# Reading the interface of a minibinder against a Mycena polyketide cyclase/dehydrase

The target, a polyketide cyclase/dehydrase from Mycena (possibly one domain of it): MSLSPPVESDWPIYLTTTVVINAPQKKVWDTLVDFSAYARSHTDSRKATLLDGSKKPLPGPNPPLAKGNYIGLDVHMPPSMDDSIKPRALTEVIMQVEPERQLVWGSARSAWLFGAQRWHTVTEIDAQTTKLEIIAVFSGLGPGLAKAWMRTTVTACVEGMAAALKRRCE

The starting design, a 69-residue helical minibinder: MLEEILEFIKNMTDEEMEELLEKLEKEFKEEFKEDAEENGIDEEEFEENIEEPMDFLAVMFYDVKLLKQ

The predicted pose of the binder on its target:
Amino acid sequence: MSLSPPVESDWPIYLTTTVVINAPQKKVWDTLVDFSAYARSHTDSRKATLLDGSKKPLPGPNPPLAKGNYIGLDVHMPPSMDDSIKPRALTEVIMQVEPERQLVWGSARSAWLFGAQRWHTVTEIDAQTTKLEIIAVFSGLGPGLAKAWMRTTVTACVEGMAAALKRRCE
Amino acid sequence: MLEEILEFIKNMTDEEMEELLEKLEKEFKEEFKEDAEENGIDEEEFEENIEEPMDFLAVMFYDVKLLKQ
């Protein structure tokens, strides 16, 4: 049973971006799920690692995506030779995989304080043109300054991801 | 305002970024303390639950810092 897309009225932060990519749908999908290429898309300091349901790294360059497995996202800063600055990492659960059409991941913890989902939908416009729609939603964050920072950074990151994916496909 | 915030983030040193994140974590804890008490969340559980949004924010901040623009 597939998840229903987020409804804007249910989420204090609801962000969406849509880009048109001049590439076939399969190429866009294959590029989206090629997590081994994440460092090239975001710089050499960032890694994305597919993890099994026990959060252990899956073998191989492109292991299969599965609901209930995890994605480890970590930032290794280029000036990380300064041991006083600790690495930052985020682990999210894969919530839905519809091959060549949709990938959803989100927060692994309780939604009381923090809930997050990121939806990626790939839709064919024609044989050489594909629409990528990204929906990012967050719950449990307090109002004020923290929300403004989160909204700003997530918007930039989602738009950056979409732009990078477009560049790699074209 | 969005571009101004992004340029501020992009121009921060790593030390300044960590100071900002620590400040935001303190503000998060202060903002959510009353809500945690109202929902019966003890301090240990609260501290564990604050970690994920702060890690999320940190990853997003560093991702913005690394964007090519």

The site spans three kinds of target structure. Helices supply Ala146, Trp149, Met150, Thr152, Thr153 and Cys157. Strands present Arg46, Val75, Arg88, Leu90, Glu92 and Phe138, while loops contribute Met77, Leu141 and the stretch from Ser107 to Phe114.

All structures and binding outcomes here are computed, and none is measured in an assay. Each round adds mutations to the baseline, the best design so far. Mutated residues always belong to the binder, and the residues they touch belong to the target.

## Round 1: L2P and F8P

Both positions lie in the binder's first helix. Leu2 rests against Thr152, while Phe8 has no consistent target partner. The predicted call is essentially no change in binding, so the baseline stays.

Pro2 still meets Thr152, and Pro8 remains unengaged. Proline usually disrupts helices, so its tolerance suggests that the interface depends little on these positions.

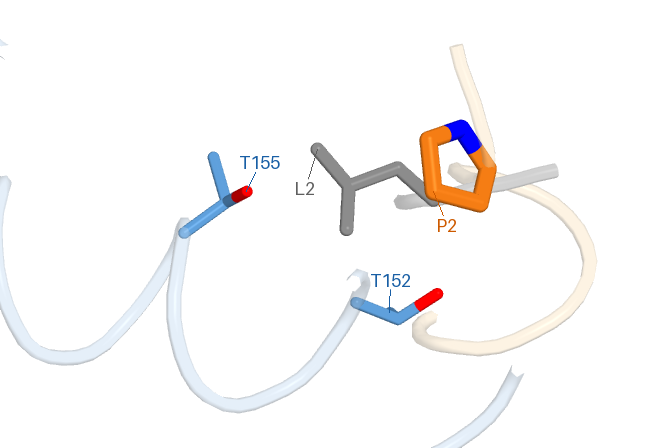
L2P beside target Thr152 and Thr155, with the old side chain in gray, the new one in orange and target residues in blue. Each close-up shows one of several predicted models, with close polar atoms joined by dashes; the text counts only contacts that most of the models share.

## Round 2: L2A and D63T

Leu2 contacts Thr152. Asp63, in the third helix, lies against Cys157 and forms a salt bridge with Arg46. The change is predicted to help binding, and both mutations enter the baseline.

Ala2 only grazes Thr152. Thr63 keeps both neighbors but gives up the salt bridge, and binder Val59 gains target Leu90. A small neutral residue may be easier to bury here than a carboxylate, though either mutation could be responsible.

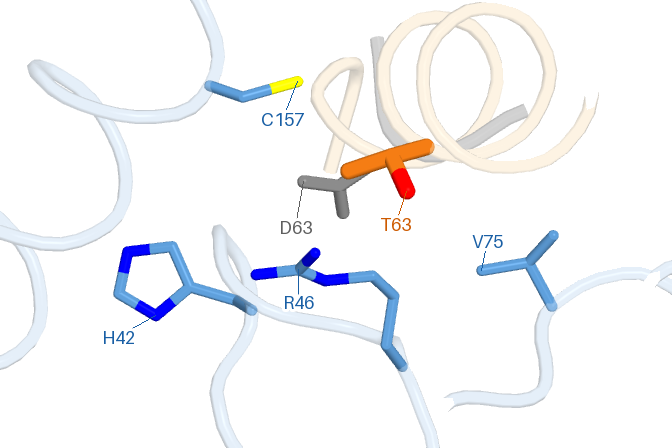
D63T with target Arg46, Val75 and Cys157.

## Round 3: I50W and E52W

In the third helix, Ile50 touches Leu113. Glu52 sits against Ser107, Arg109 and Phe114 and hydrogen-bonds to the backbone of Ala108 and Arg109. The variant looks like a worse binder in the prediction and is set aside.

The model cannot place it reliably. Two bulky rings may crowd the target loop, and tryptophan cannot accept hydrogen bonds as glutamate does.

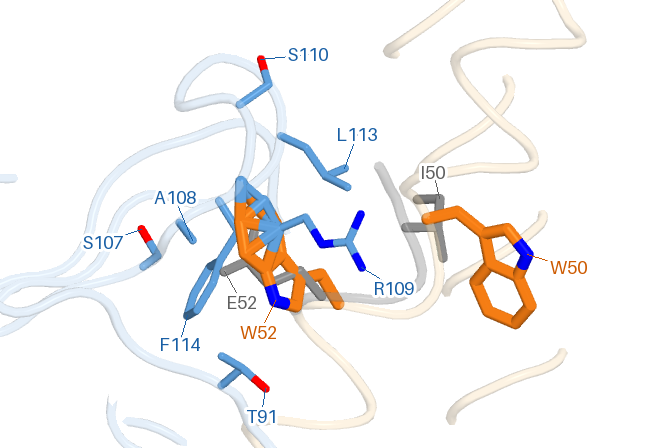
E52W and I50W near target Ala108, Arg109, Leu113 and Phe114.

## Round 4: I41L and P53I

Ile41, in a binder loop, leans on Trp112, and Pro53, in the third helix, meets Phe114. The pair probably impairs binding, by the model's estimate, and is dropped.

Leu41 retains Trp112 and Ile53 adds Leu113. Binder Glu52 trades its hydrogen bond to the target's Arg109 backbone for a salt bridge with that residue. Replacing proline may alter how the helix sits against the loop.

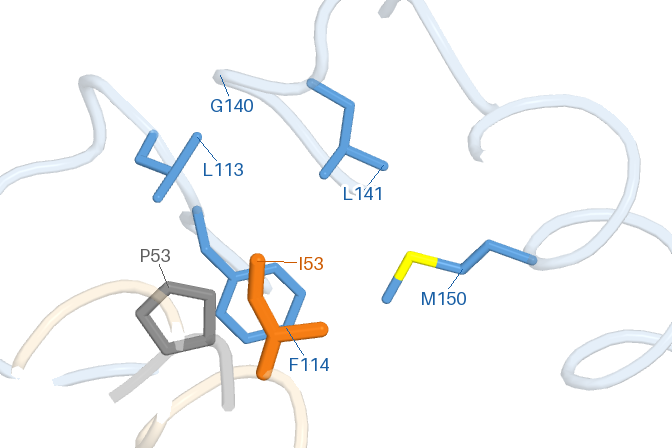
P53I beside target Leu113, Phe114 and Leu141.

## Round 5: F46S and D55W

In the third helix, Phe46 makes no lasting target contact, and Asp55 brushes Arg88, Ala89 and Leu90. The predicted call is sharply reduced binding, leaving the baseline unchanged.

No dependable complex emerges. Tryptophan may fit poorly where a small acid sat near Arg88, or losing Phe46 may loosen the binder's own fold.

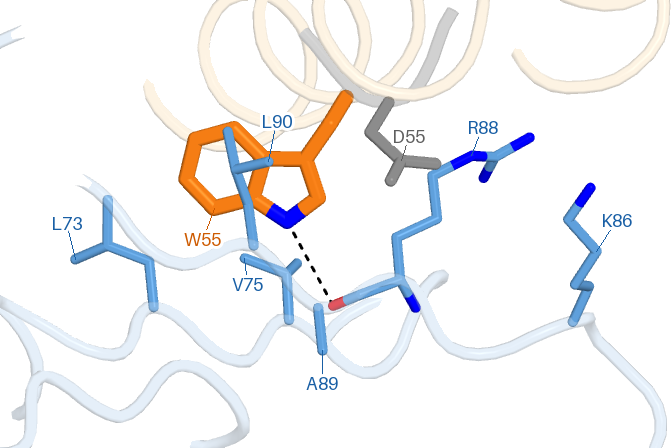
D55W with target Arg88, Ala89 and Leu90.

## Round 6: I5M and F56Y

Ile5, in the first helix, touches Trp149 and Thr152. Phe56, in the third, nestles among Leu90, Phe114, Phe138, Met150 and Val154. The change helps predicted binding, and both mutations are carried forward.

Met5 additionally reaches Ala148. Tyr56 keeps Leu90, Phe114 and Phe138, exchanges Met150 and Val154 for Ala116 and Glu92, and hydrogen-bonds to the latter. Tyrosine plausibly suits a greasy pocket with a polar edge, but its share of the gain is unknown.

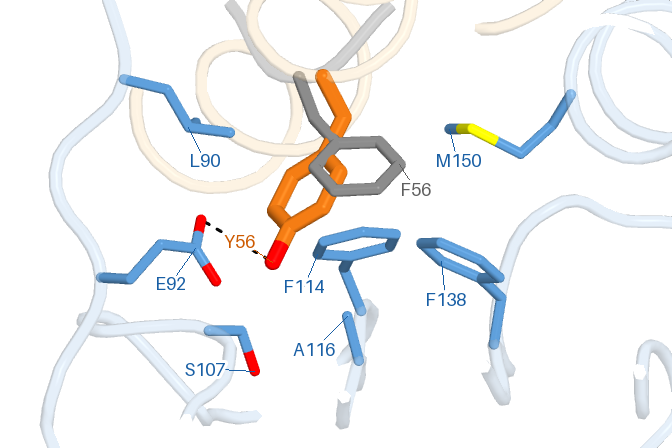
F56Y among target Leu90, Glu92, Phe114 and Phe138.

## Round 7: M5F and F61M

Met5 contacts Ala148, Trp149 and Thr152, while Phe61, in the third helix, meets Trp149 and Thr153. This variant looks like a far worse binder in the model and is discarded.

Its placement is uncertain. Both mutations reshape the surface around target Trp149, where a rigid ring at position 5 may fit less readily than a flexible chain.

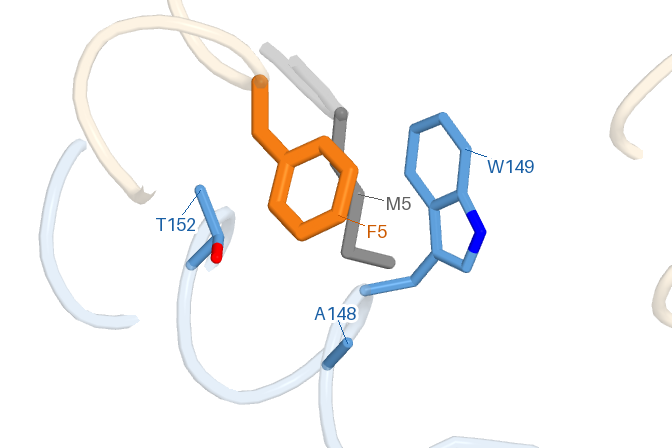
M5F beside target Ala148, Trp149 and Thr152.

## Round 8: L21Y and E52D

Leu21, in the second helix, just reaches Arg88. Glu52 holds the backbone of Ala108 and Arg109. The prediction is that these mutations probably impair binding severely, so neither is kept.

The binder shifts position, with Tyr21 against Met77 and binder Met5 off target Trp149. Asp52 forms a salt bridge with Arg109 but loses the backbone hydrogen bonds, Ser107 and Phe114. Glutamate's reach seems to matter beyond its charge, although Tyr21 could also drive the shift.

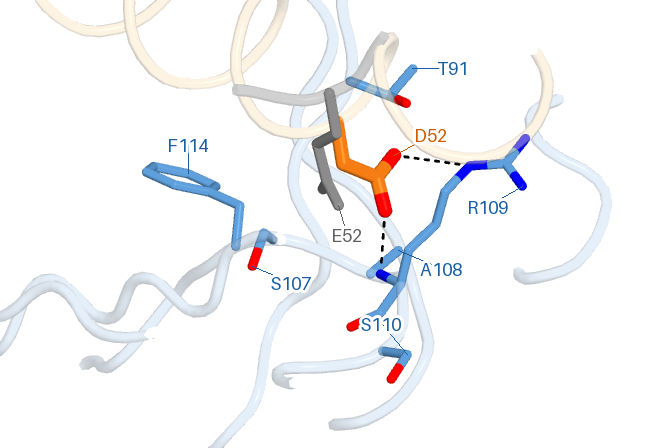
E52D with target Ser107, Ala108, Arg109 and Phe114.

## Round 9: D35Y and Y56I

Asp35, in the second helix, skims Trp112. Tyr56 fills the pocket at Leu90, Phe114 and Phe138 and bonds to Glu92. The predicted call is much weaker binding, and the baseline stands.

Tyr35 finds no regular partner. Ile56 keeps those hydrophobic neighbors but loses Glu92 and Ala116, suggesting that a short, branched side chain underfills the pocket.

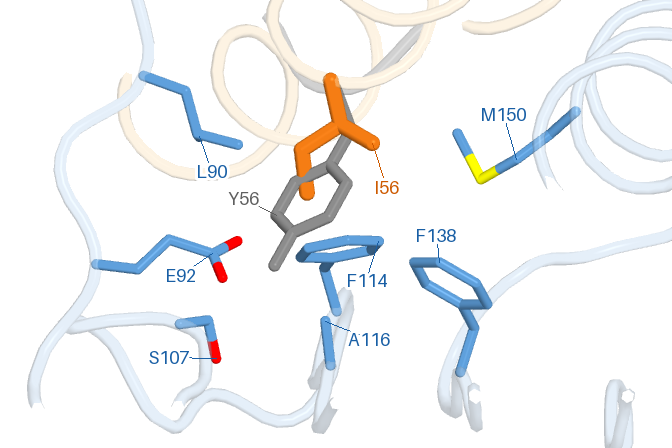
Y56I among target Leu90, Glu92, Phe114 and Ala116.

## Round 10: A36T and Y56R

Ala36, in the second helix, lies against Trp112, and Tyr56 occupies the pocket beside Glu92. The change is predicted to hurt binding badly and is not adopted.

The model settles on no clear arrangement. Arginine could in principle pair with Glu92, but would put a charge among hydrophobic residues. Threonine may also crowd Trp112.

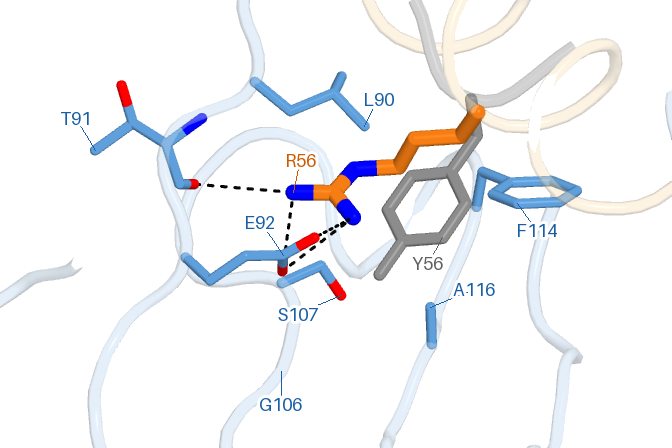
Y56R with target Leu90, Glu92 and Phe114.

## Round 11: I41M and E52M

Ile41 contacts Trp112, and Glu52 bonds to the loop backbone at Ala108 and Arg109. The variant looks like a worse binder in the calculation, so the baseline holds.

Met41 keeps Trp112, but binder Phe46 and Asn49 lose it. Met52 touches Arg109, Ala111 and Phe114 without the hydrogen bonds. Together with rounds 3 and 8, this suggests that position 52 needs both length and a polar tip.

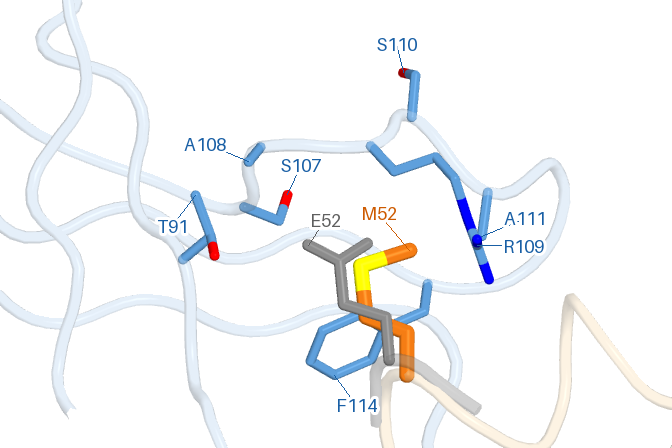
E52M beside target Arg109, Ala111 and Phe114.

## Round 12: D14L and L57P

Asp14, in the second helix, touches Ile85. Leu57, in the third, sits against Ala146, Trp149 and Met150. According to the model, the pair probably impairs binding greatly, and it is dropped.

No trustworthy pose results. Proline is the natural suspect, since it removes a well-surrounded leucine and a backbone hydrogen bond within the main binding helix.

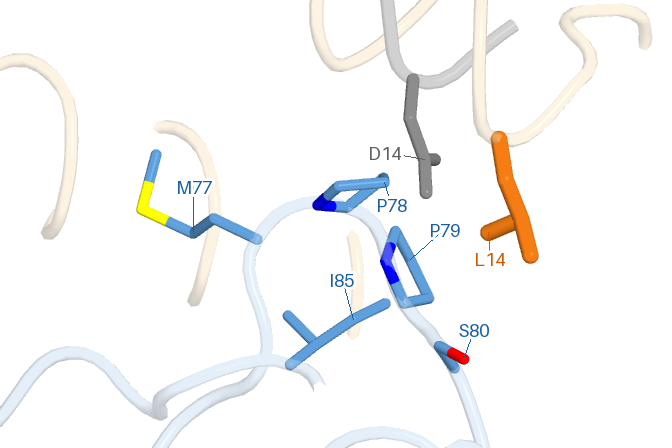
D14L near target Met77, Pro79 and Ile85.

## Round 13: D14L and F61I

Asp14 lies against Ile85, and Phe61 against Trp149 and Thr153. The predicted call is greatly enhanced binding, and both mutations join the baseline.

Leu14 now meets Met77, as does binder Leu66, while Ile61 only brushes the old partners. Covering Met77 with hydrophobic side chains may help, as may trimming position 61, but the two effects are not separated. Binder Tyr56 loses its hydrogen bond to target Glu92, so that bond appears dispensable. Because D14L features here too, L57P is the likelier cause of round 12's result.

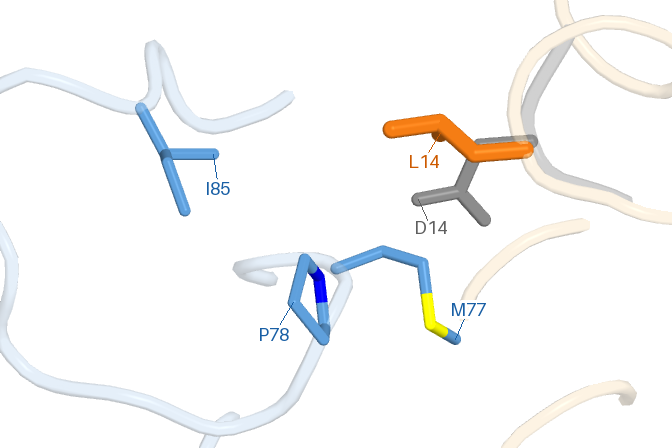
D14L with target Met77, Pro78 and Ile85.

## Round 14: L24K and N49R

Leu24, in the second helix, touches Leu145 and Trp149. Asn49, in the third, contacts Ala111 and Trp112. The change hurts predicted binding heavily and is left behind.

Lys24 keeps both partners, and Arg49 trades Ala111 for Leu113. Binder Phe28 loses target Ala146, and binder Phe46 loses target Trp112. Long, charged side chains probably suit these nonpolar surfaces poorly.

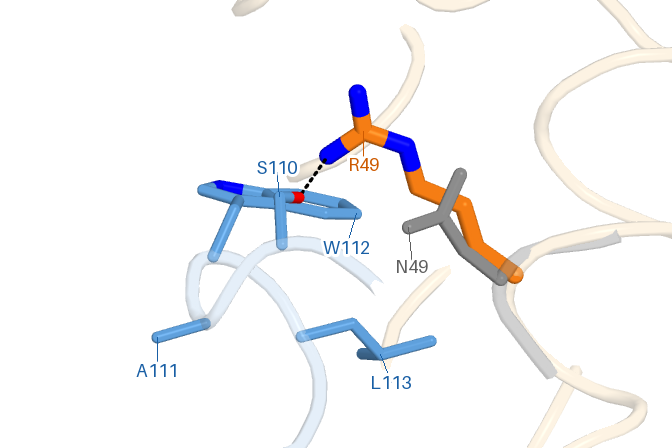
N49R beside target Ala111, Trp112 and Leu113.

## Round 15: K26A and P53L

Lys26, in the second helix, has no persistent target contact, while Pro53 meets Phe114. The variant looks like a worse binder in the model and is not retained.

Ala26 stays unengaged. Leu53 adds Leu113, but binder Phe28 loses target Leu113 and Leu141. The larger residue may simply displace existing packing.

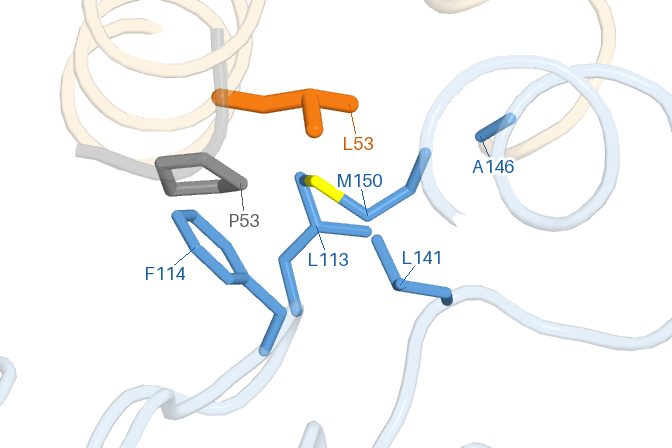
P53L with target Leu113, Phe114 and Leu141.

## Round 16: I41A and P53I

Ile41 rests on Trp112, and Pro53 on Phe114. These mutations probably impair binding, the prediction says, so the baseline remains.

Ala41 still touches Trp112, although binder Phe46 no longer does. Ile53 adds Leu113 and Leu141, yet binder Glu52 loses its bond to the target's Arg109 backbone, as in round 4. Compact proline may fit best, though it is never replaced alone.

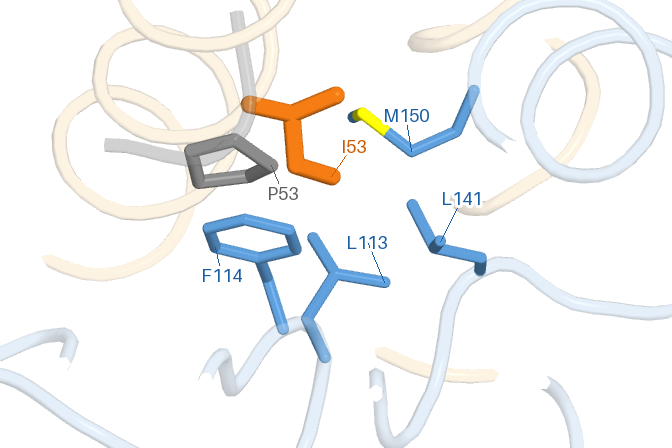
P53I among target Leu113, Phe114, Leu141 and Met150.

## Round 17: N49R and D55N

Asn49 contacts Ala111 and Trp112, and Asp55 lightly touches Ala89 and Leu90. The predicted call is a large drop in binding, and the pair is rejected.

The model offers no reliable structure to explain it. N49R also appears in round 14's decline, but removing an acid near target Arg88 could contribute.

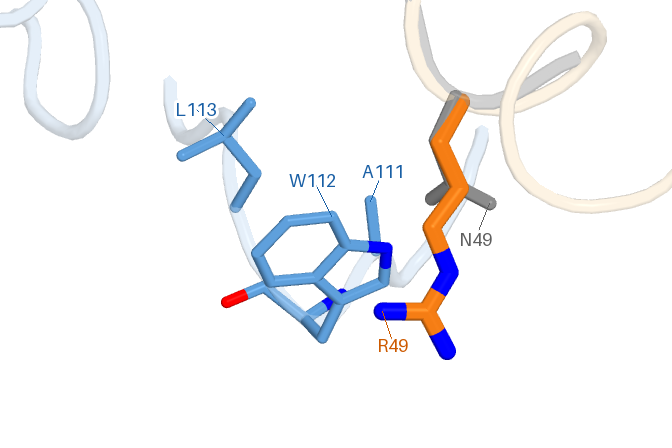
N49R near target Ala111, Trp112 and Leu113, with the variant laid onto the earlier design's pose.

## Round 18: D35F and V64P

Asp35 now lies against Trp112, and Val64, in the third helix, against Thr153. The change is expected to hurt binding severely and is not kept.

The binder's position is unresolved. Proline may distort the helix, while a ring at position 35 may have no useful place, as with tyrosine in round 9.

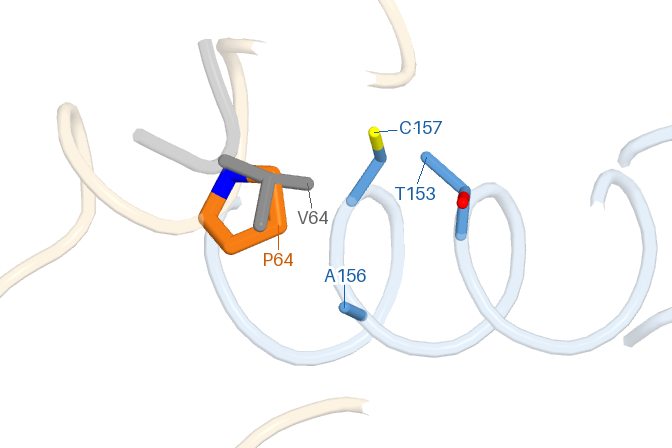
V64P beside target Thr153, Ala156 and Cys157.

## Round 19: L24R and L57F

Leu24 contacts Leu145 and Trp149, and Leu57 meets Ala146, Trp149 and Met150. The variant looks like a far worse binder in the prediction, leaving the baseline in place.

Arg24 retains only Leu145 and Phe57 only Trp149, while binder Phe28 loses target Leu113 and Leu141. Added charge and bulk likely disturb this hydrophobic cluster.

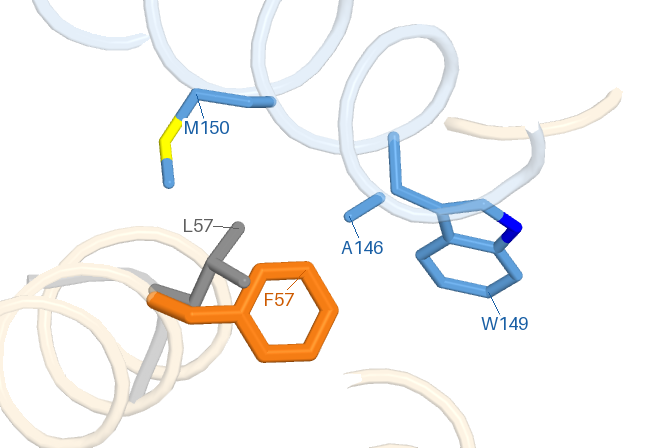
L57F with target Ala146, Trp149 and Met150.

## What this target wants from a binder

The best design is the round 13 baseline, carrying L2A, I5M, D14L, F56Y, F61I and D63T. It has a confidently modelled interface and is predicted to bind far better than the start.

Its sequence: MAEEMLEFIKNMTLEEMEELLEKLEKEFKEEFKEDAEENGIDEEEFEENIEEPMDYLAVMIYTVKLLKQ

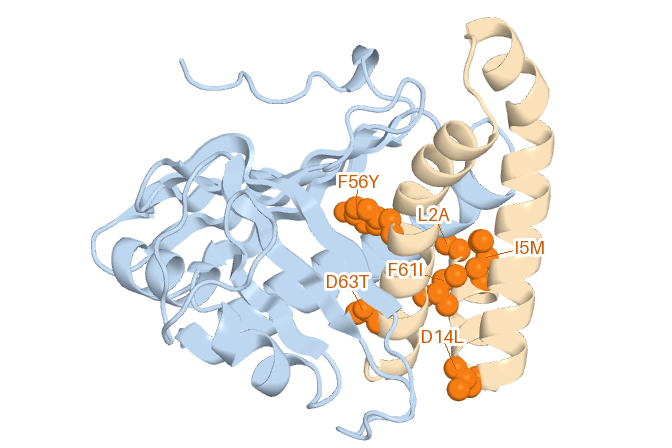
The whole final complex, with the target in pale blue, the binder in pale orange and side chains that differ from the start as orange spheres.

Because mutations come in pairs, the preferences at single positions are inferences. The predictions favor an interface carried by the binder's third helix: an aromatic residue at 56 in the target's Leu90, Phe114 and Phe138 pocket, glutamate at 52 to reach the Ala108 and Arg109 backbone, compact proline at 53, and leucine at 57 against Met150. Aspartate at 55 and neutral threonine at 63 also accompany the best results.

Around that helix, they favor nonpolar cover: binder Met5 and Leu24 on target Trp149, with the modest Ile61 nearby, binder Leu14 on target Met77, and binder Phe28 on target Leu113 and Leu141. Target Trp112 appears best served by the binder's original Asp35, Ala36, Ile41, Phe46 and Asn49.

The predictions disfavor positive charge at binder positions 24, 49 and 56, proline at 57 or 64, and added rings at 5, 35, 50, 52, 55 or 57. They also caution against chasing a new contact or salt bridge at the expense of the packing and backbone hydrogen bonds already in place.